# Substitutions in an antibody Fv against a Planococcus DUF1797 protein

The binder covers a patch of β-strands and adjoining loops on the DUF1797 domain-containing protein from Planococcus. This surface mixes valine, isoleucine and threonine side chains with charged arginines and glutamates.

Target sequence: MKLESIRTFLSTLLEYRGVRITQTFNSEDGKTLIVQCEPSTGELVIREVSSGMAWEYKTLEEAAQFIDSYLHPETPKVNA

Starting Fv: VH: QVQLQESGPGLVKPSQTLSLTCSFSGFSVSEKFADAGWIRQPSGKGLEWLAYISWSDSTDYNPSLKSRLTISKDTSKNQVSLKITSVTAADTAVYFCARDDFGTIDYWGQGTLVTVSS VL: DIQMTQSTSSLSASVGDRVTITCRASQRINNLLAWYQQKPGKAVKLLIYYANNLQSGVPSRFSGSGSGTDYTLTISSLQQEDFATYFCQQDKGTPVTFGQGTKLEIK

Predicted structure:
């Protein structure tokens, strides 16, 4: 998924933050992120399903950059 | 060990306000990323979600009941409460408190029966 | 609203049987689905979250599968303690909704 598409999904989530909506992002290596907006703070809260790890970001751009880098890891899986 | 315990009146007369309290142990109701709420089950019927209150005090209500519901949190007592105004026989149910973690309910109370009867 | 349908309200099985319980959503829910076990007089227990993730402390004979609108809970070898009512729940959108439940009875 391209970064601009991630921005669009997050923008929609922020626009409708008065309604509980959950969005998901899936990586090619099988990881899934669940994203919600906390209405009272406006923060984007992200959870990785299998590990249970969670993060929060105050801006759409910070969350989008995190999701993009998490979904598209550039690091080789095995180093020689 | 997270535990949730409901406390309620048992019997309420029609048109009165139903008040429920859930006491939490093993975690704080202000703990980040965990929401608290209420679900009910009328006898022989399915589960109906009523309301959630978030760790940051945002509230969310079932739209079909929203005008009659108020959820609140008391952090000093580690409790979450629900009020339902103008009750009728249709509000007779077992009421469960719940902890919600990113849209799934990882802990439930055992439930408390409330009967609305004259 | 997203409707959750469990078409089978009651199911009879014996200890040792493989049991499947199905749940259908009225629209795609992106695996945002949980399975719960309810027994009389006990707190409801979470079994499966995000369609196929086993909750900590739940026996490995329980599994979840499915995607889109169709989801399944499987018990690979039924035990005496598994006789209960099982509910699915979607958490994609408000209002949060549950299936009607499937009661699993001893044959």
């Amino acid at each position: 998924m391209k970064l601009e598409s991630i921005r669009t999904f997050l923008s929609t989530l922020l626009e409708y933050r008065g309604v509980r909506i959950t969005q998901t992002f899936n990586s090619e290596d099988g990881k899934t992120l669940i994203v919600q907006c906390e209405p009272s703070t406006g923060e984007l809260v992200i959870r990785e399903v299998s590990s249970g790890m969670a993060w929060e970001y105050k801006t759409l751009e910070e969350a989008a950059q995190f999701i993009d880098s998490y979904l598209h890891p550039e690091t080789p899986k095995v180093n020689a | 060990q997270v535990q949730l315990q409901e406390s309620g009146p048992g019997l309420v007369k029609p048109s009165q306000t139903l008040s429920l309290t859930c006491s939490f142990s093993g975690f704080s109701v202000s703990e980040k990323f965990a929401d608290a709420g209420w679900i009910r089950q009328p006898s022989g019927k399915g589960l109906e979600w009523l309301a959630y209150i978030s760790w940051s005090d945002s509230t969310d209500y079932n739209p079909s009941l929203k005008s009659r519901l108020t959820i609140s949190k008391d952090t000093s007592k580690n409790q979450v409460s629900l009020k339902i105004t103008s009750v009728t026989a249709a509000d007779t149910a077992v009421y469960f408190c719940a902890r919600d973690d990113f849209g799934t309910i990882d802990y439930w109370g055992q439930g408390t029966l409330v009967t609305v009867s004259s | 609203d997203i409707q959750m349908t469990q078409s089978t309200s009651s199911l009879s099985a014996s200890v040792g049987d493989r049991v499947t319980i199905t749940c259908r959503a009225s629209q795609r829910i992106n695996n945002l689905l949980a399975w719960y076990q309810q027994k009389p007089g006990k707190a409801v227990k979470l079994l499966i979250y995000y369609a196929n993730n086993l909750q900590s402390g739940v026996p490995s004979r329980f599994s979840g599968s499915g995607s889109g609108t169709d989801y399944t809970l499987t018990i690979s070898s039924l035990q005496q303690e598994d006789f209960a009512t099982y509910f699915c729940q979607q958490d994609k959108g408000t209002p949060v909704t549950f299936g009607q439940g499937t009661k699993l009875e001893i044959k």

Residues are numbered sequentially along each chain, without an antibody numbering scheme. Binder residues carry the label VH or VL, and unlabelled residues belong to the target. All structures and effects on binding are computed by a model rather than measured.

In the starting design, the VH loops reach R20, the E38 to S40 segment, the V45 to R47 strand, and A54 and E56. VL CDR-L3 hydrogen-bonds to the target backbone at R20 and T22. Each candidate makes one substitution in the running best and is compared with it.

## 1. VL N30L

With VL N30L, the Fv is predicted to bind more weakly. The CDR-L1 asparagine only grazes T24, and the model gives no reliable placement for the leucine, so contacts cannot explain the loss. Asparagine stays.

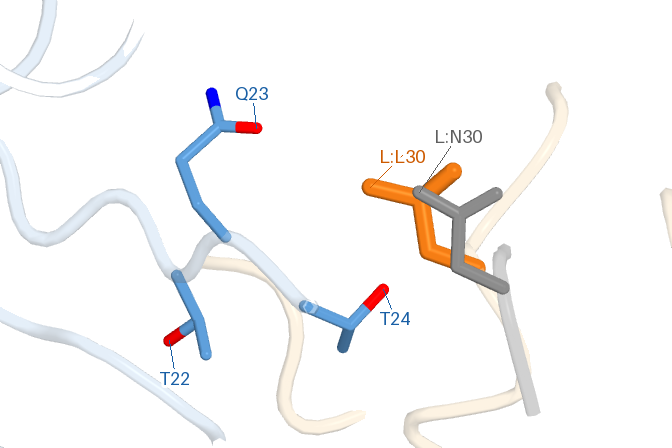
VL N30L near target T22, Q23 and T24, with the old side chain in gray, the new one in orange and target residues in blue. The close-ups each come from a single predicted structure, whose polar contacts are dashed; the text counts only contacts that most of the models share.

## 2. VL N53R

VL N53R leaves predicted affinity about the same. In CDR-L2, arginine packs against V49, which asparagine scarcely reaches. The added contact may be offset by the cost of restraining a long, flexible side chain. The running best is unchanged.

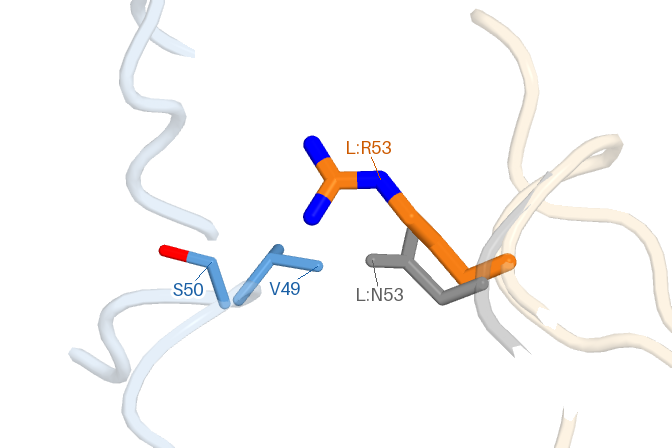
VL N53R beside target V49 and S50.

## 3. VL N53V

The VL N53V candidate scores level with the running best. Valine, like asparagine, makes only glancing contact with V49. Asparagine is retained, although the similar results for amide, charged and hydrophobic side chains suggest a permissive position.

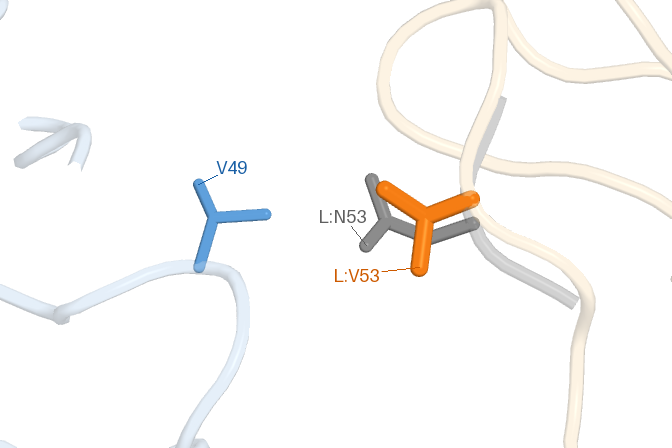
VL N53V beside target V49.

## 4. VH K32V

Predicted affinity decreases sharply with VH K32V. The CDR-H1 lysine lies against E56 and forms a salt bridge with it. The valine's placement is uncertain, but a short, uncharged side chain cannot reproduce that ion pair, which probably accounts for the loss. Lysine stays.

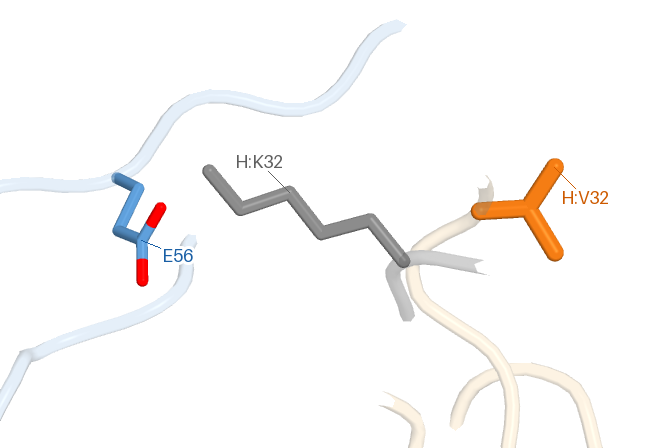
VH K32V with target E56.

## 5. VL G93I

VL G93I is predicted to bind more tightly. Glycine at this CDR-L3 position only brushes R20, whereas isoleucine packs against V19 and I21. The gain plausibly comes from covering hydrophobic surface beside a loop already held by backbone hydrogen bonds. This candidate becomes the running best.

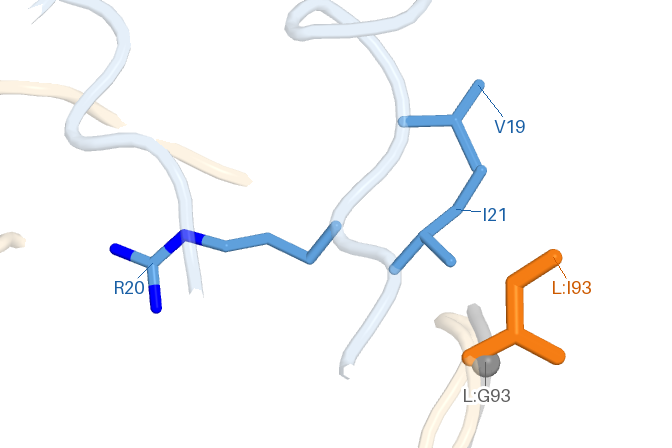
VL G93I with target V19, R20 and I21.

## 6. VH F102Q

VH F102Q comes out behind in the prediction. In the running best, this CDR-H3 phenylalanine rests on I34, V45, I46 and R47. Glutamine hydrogen-bonds to R47 and packs against it, but gives up the hydrophobic partners. The polar bonds apparently do not repay that loss, and phenylalanine is kept.

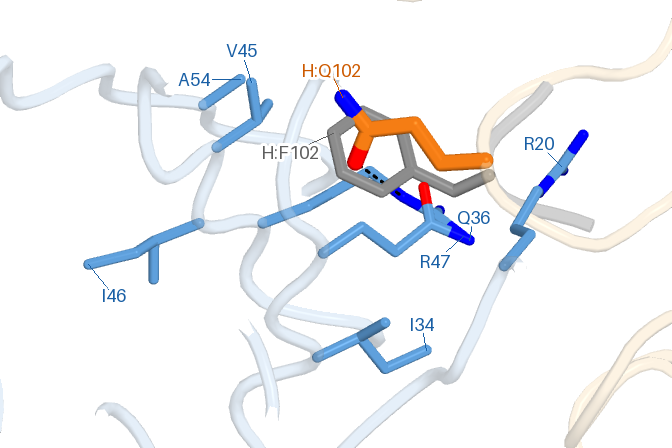
VH F102Q among target residues including I34, V45, I46 and R47.

## 7. VL L32F

The VL L32F candidate scores far below the running best. The CDR-L1 leucine contacts T22 and T24, and phenylalanine keeps both while also reaching I34. These contacts alone do not explain the drop, though the larger, rigid ring may fit poorly against the strands. Leucine remains.

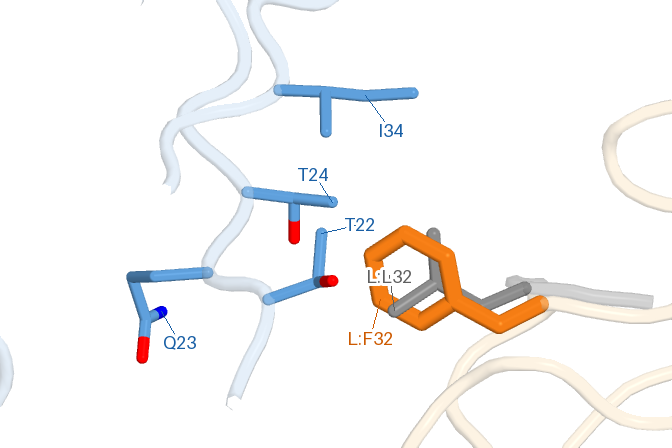
VL L32F with target T22, Q23, T24 and I34.

## 8. VH S58V

With VH S58V, predicted affinity decreases. The CDR-H2 serine hydrogen-bonds to E38 and S40, including the S40 backbone, and lies against P39. Valine touches P39 and S40 but has no hydroxyl to make those bonds.

Nearby, VH S54 loses its bond to E38 and VH S56 its packing there, while VH F33 loses A54 and VH F102 gains Q36. Disruption of the polar network is the likely cost, and serine stays.

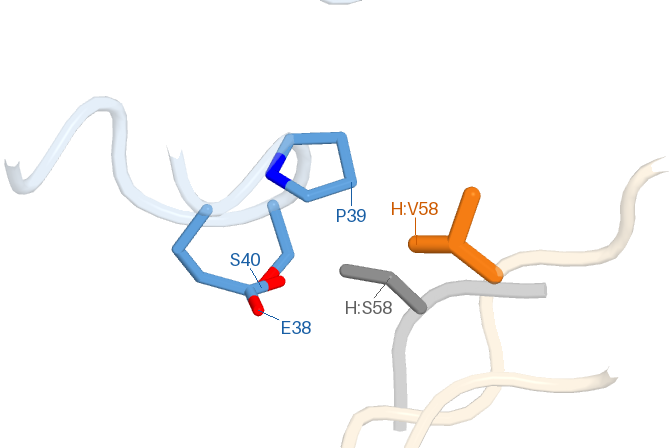
VH S58V with target E38, P39 and S40.

## 9. VL I93M

VL I93M makes little difference to predicted affinity. Methionine keeps isoleucine's contact with I21 but not the one with V19. Either hydrophobic side chain seems to serve, and isoleucine is carried forward.

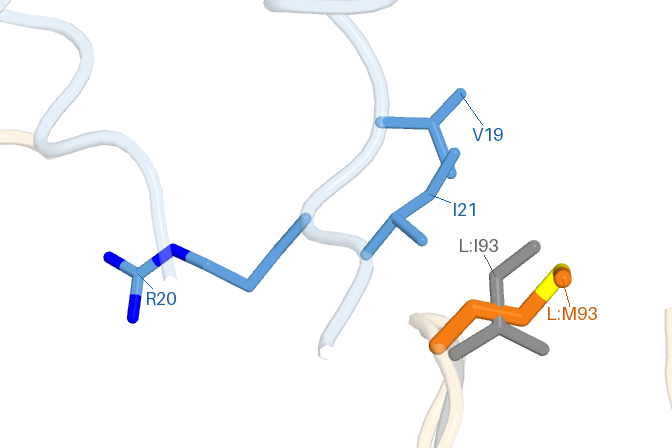
VL I93M with target V19, R20 and I21.

## 10. VH S58I

VH S58I is predicted to bind much more weakly. Like valine, isoleucine packs against P39 and S40 and forfeits serine's hydrogen bonds. VH S54 again loses its bond to E38, and VH S56 loses both its E38 packing and its backbone bond to S40, although VH F102 gains Q36. A bulkier nonpolar group appears to disturb this polar site further. Serine is retained.

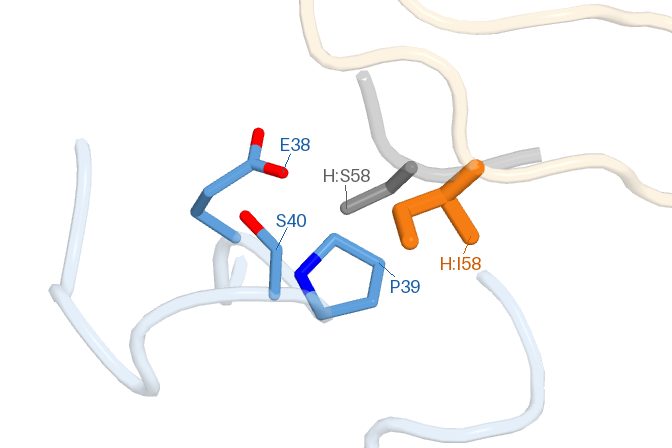
VH S58I beside target E38, P39 and S40.

## 11. VH D101S

VH D101S comes out about even in the prediction. The CDR-H3 aspartate forms a salt bridge with R47, which serine hardly contacts. This ion pair seems to contribute little overall, perhaps because its attraction only balances the cost of removing water from the charges. Aspartate stays.

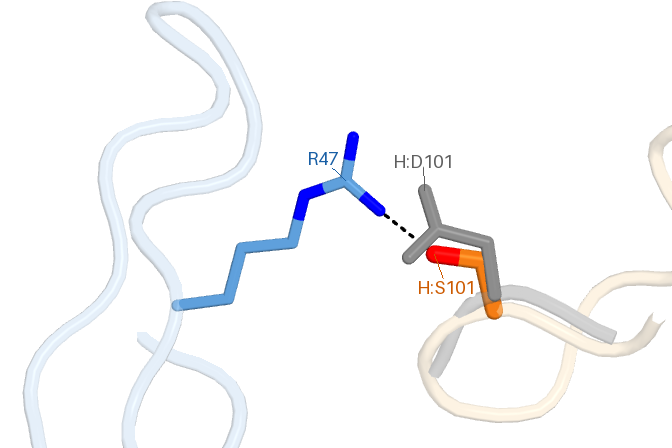
VH D101S with target R47.

## 12. VH S58Q

The VH S58Q candidate comes out far behind in the prediction. Glutamine packs against S40 and hydrogen-bonds to it, but lacks serine's contacts with E38, P39 and the S40 backbone. VH W55 also loses its packing on E38 and VH S56 its bonds to S40, while VH F102 picks up Q36. Polarity alone seems insufficient, since glutamine is probably too long to reproduce the geometry. The substitution is dropped.

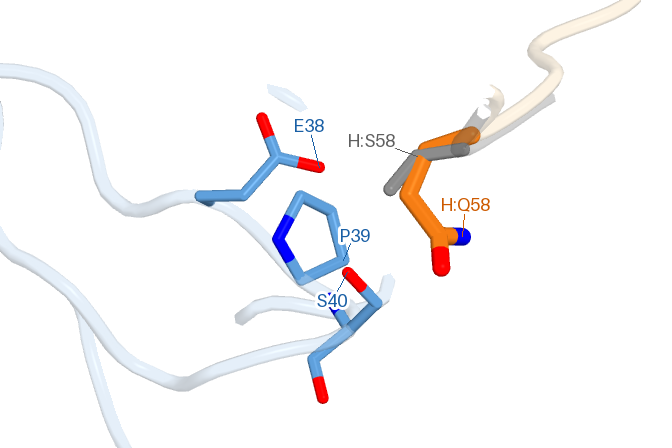
VH S58Q near target E38, P39 and S40.

## 13. VL D91G

Predicted affinity increases with VL D91G. Both residues hydrogen-bond to T22 through the CDR-L3 backbone, so the direct contact does not explain the gain. Elsewhere, VH F102 gains Q36, and VH D35 comes close to the similarly charged E38.

Removing the aspartate may spare the cost of burying a charge or let the loop relax. The Q36 contact is weak evidence, since it also appears in lower-scoring candidates. Glycine joins VL I93 in the running best.

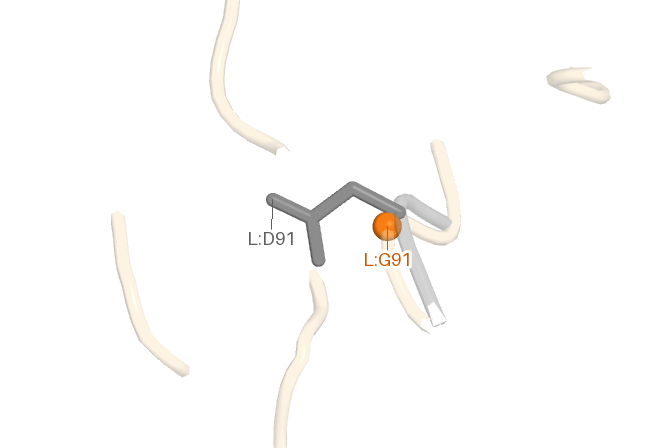
VL D91G, with no target residue close enough to be drawn.

## 14. VH D60F

VH D60F scores above the running best. The CDR-H2 aspartate only skims R20, whereas phenylalanine packs against V19, R20 and P39. An aromatic ring suits the nonpolar surfaces of valine, proline and the arginine stem, which probably explains the gain. The close approach of VH D35 to E38 also disappears. The substitution is carried forward.

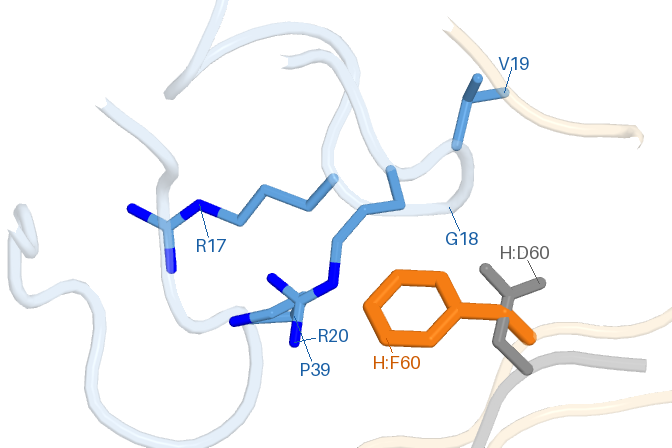
VH D60F among target residues including V19, R20 and P39.

## 15. VH S58N

With VH S58N, predicted affinity is essentially unchanged. Asparagine reproduces serine's hydrogen bonds to E38 and S40, including the backbone bond, and its packing against P39. VH S56 loses its bonds to S40 and VH D35 again nears E38, with no evident net cost.

Of the replacements at this position, only asparagine keeps the bonds to E38 and the S40 backbone, which suggests why it alone is tolerated. The running best keeps serine.

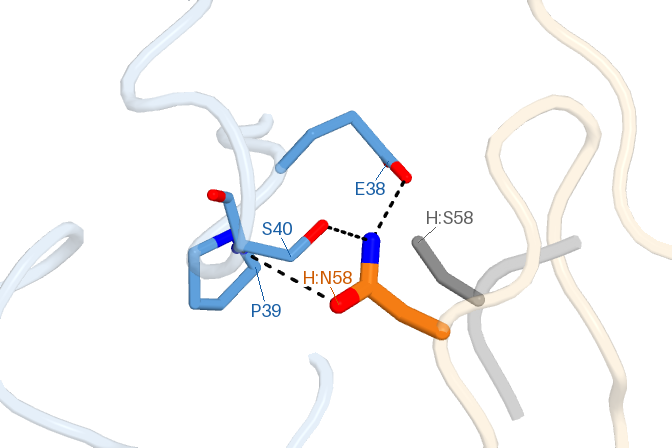
VH S58N with target E38, P39 and S40.

## The final design and what the target wants

The best design overall is candidate 14, which combines VL G93I, VL D91G and VH D60F. It is predicted to bind far more tightly than the start, and its interface is modelled with confidence.

Final Fv: VH: QVQLQESGPGLVKPSQTLSLTCSFSGFSVSEKFADAGWIRQPSGKGLEWLAYISWSDSTFYNPSLKSRLTISKDTSKNQVSLKITSVTAADTAVYFCARDDFGTIDYWGQGTLVTVSS VL: DIQMTQSTSSLSASVGDRVTITCRASQRINNLLAWYQQKPGKAVKLLIYYANNLQSGVPSRFSGSGSGTDYTLTISSLQQEDFATYFCQQGKITPVTFGQGTKLEIK

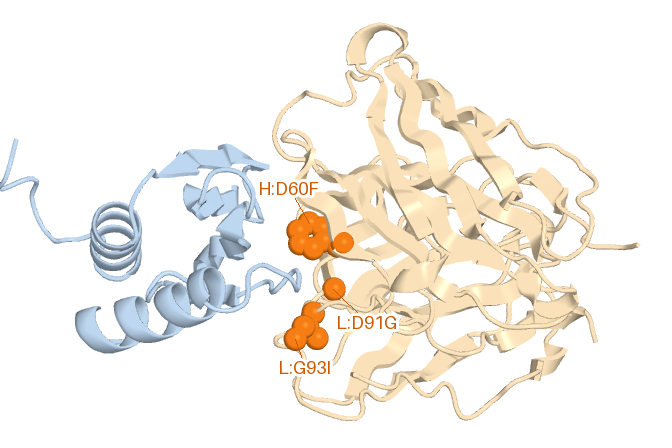
The final complex, with the target in pale blue, the binder in pale orange and the side chains that differ from the start as orange spheres.

The predictions favor hydrophobic cover for the target's nonpolar patches: isoleucine or methionine at VL 93 against I21, phenylalanine at VH 60 against V19 and P39, and phenylalanine at VH 102 across V45 to R47. They also favor glycine over aspartate at VL 91, in a loop that holds R20 and T22 largely through its backbone.

Among polar contacts, they favor lysine at VH 32 opposite E56, and a short hydrogen-bonding side chain, serine or asparagine, at VH 58 beside E38 and S40. VL 53 and VH 101 tolerate the replacements tried. On the same computed evidence, the choices to avoid are branched nonpolar or long side chains at VH 58, valine at VH 32, glutamine at VH 102, leucine at VL 30 and phenylalanine in place of leucine at VL 32.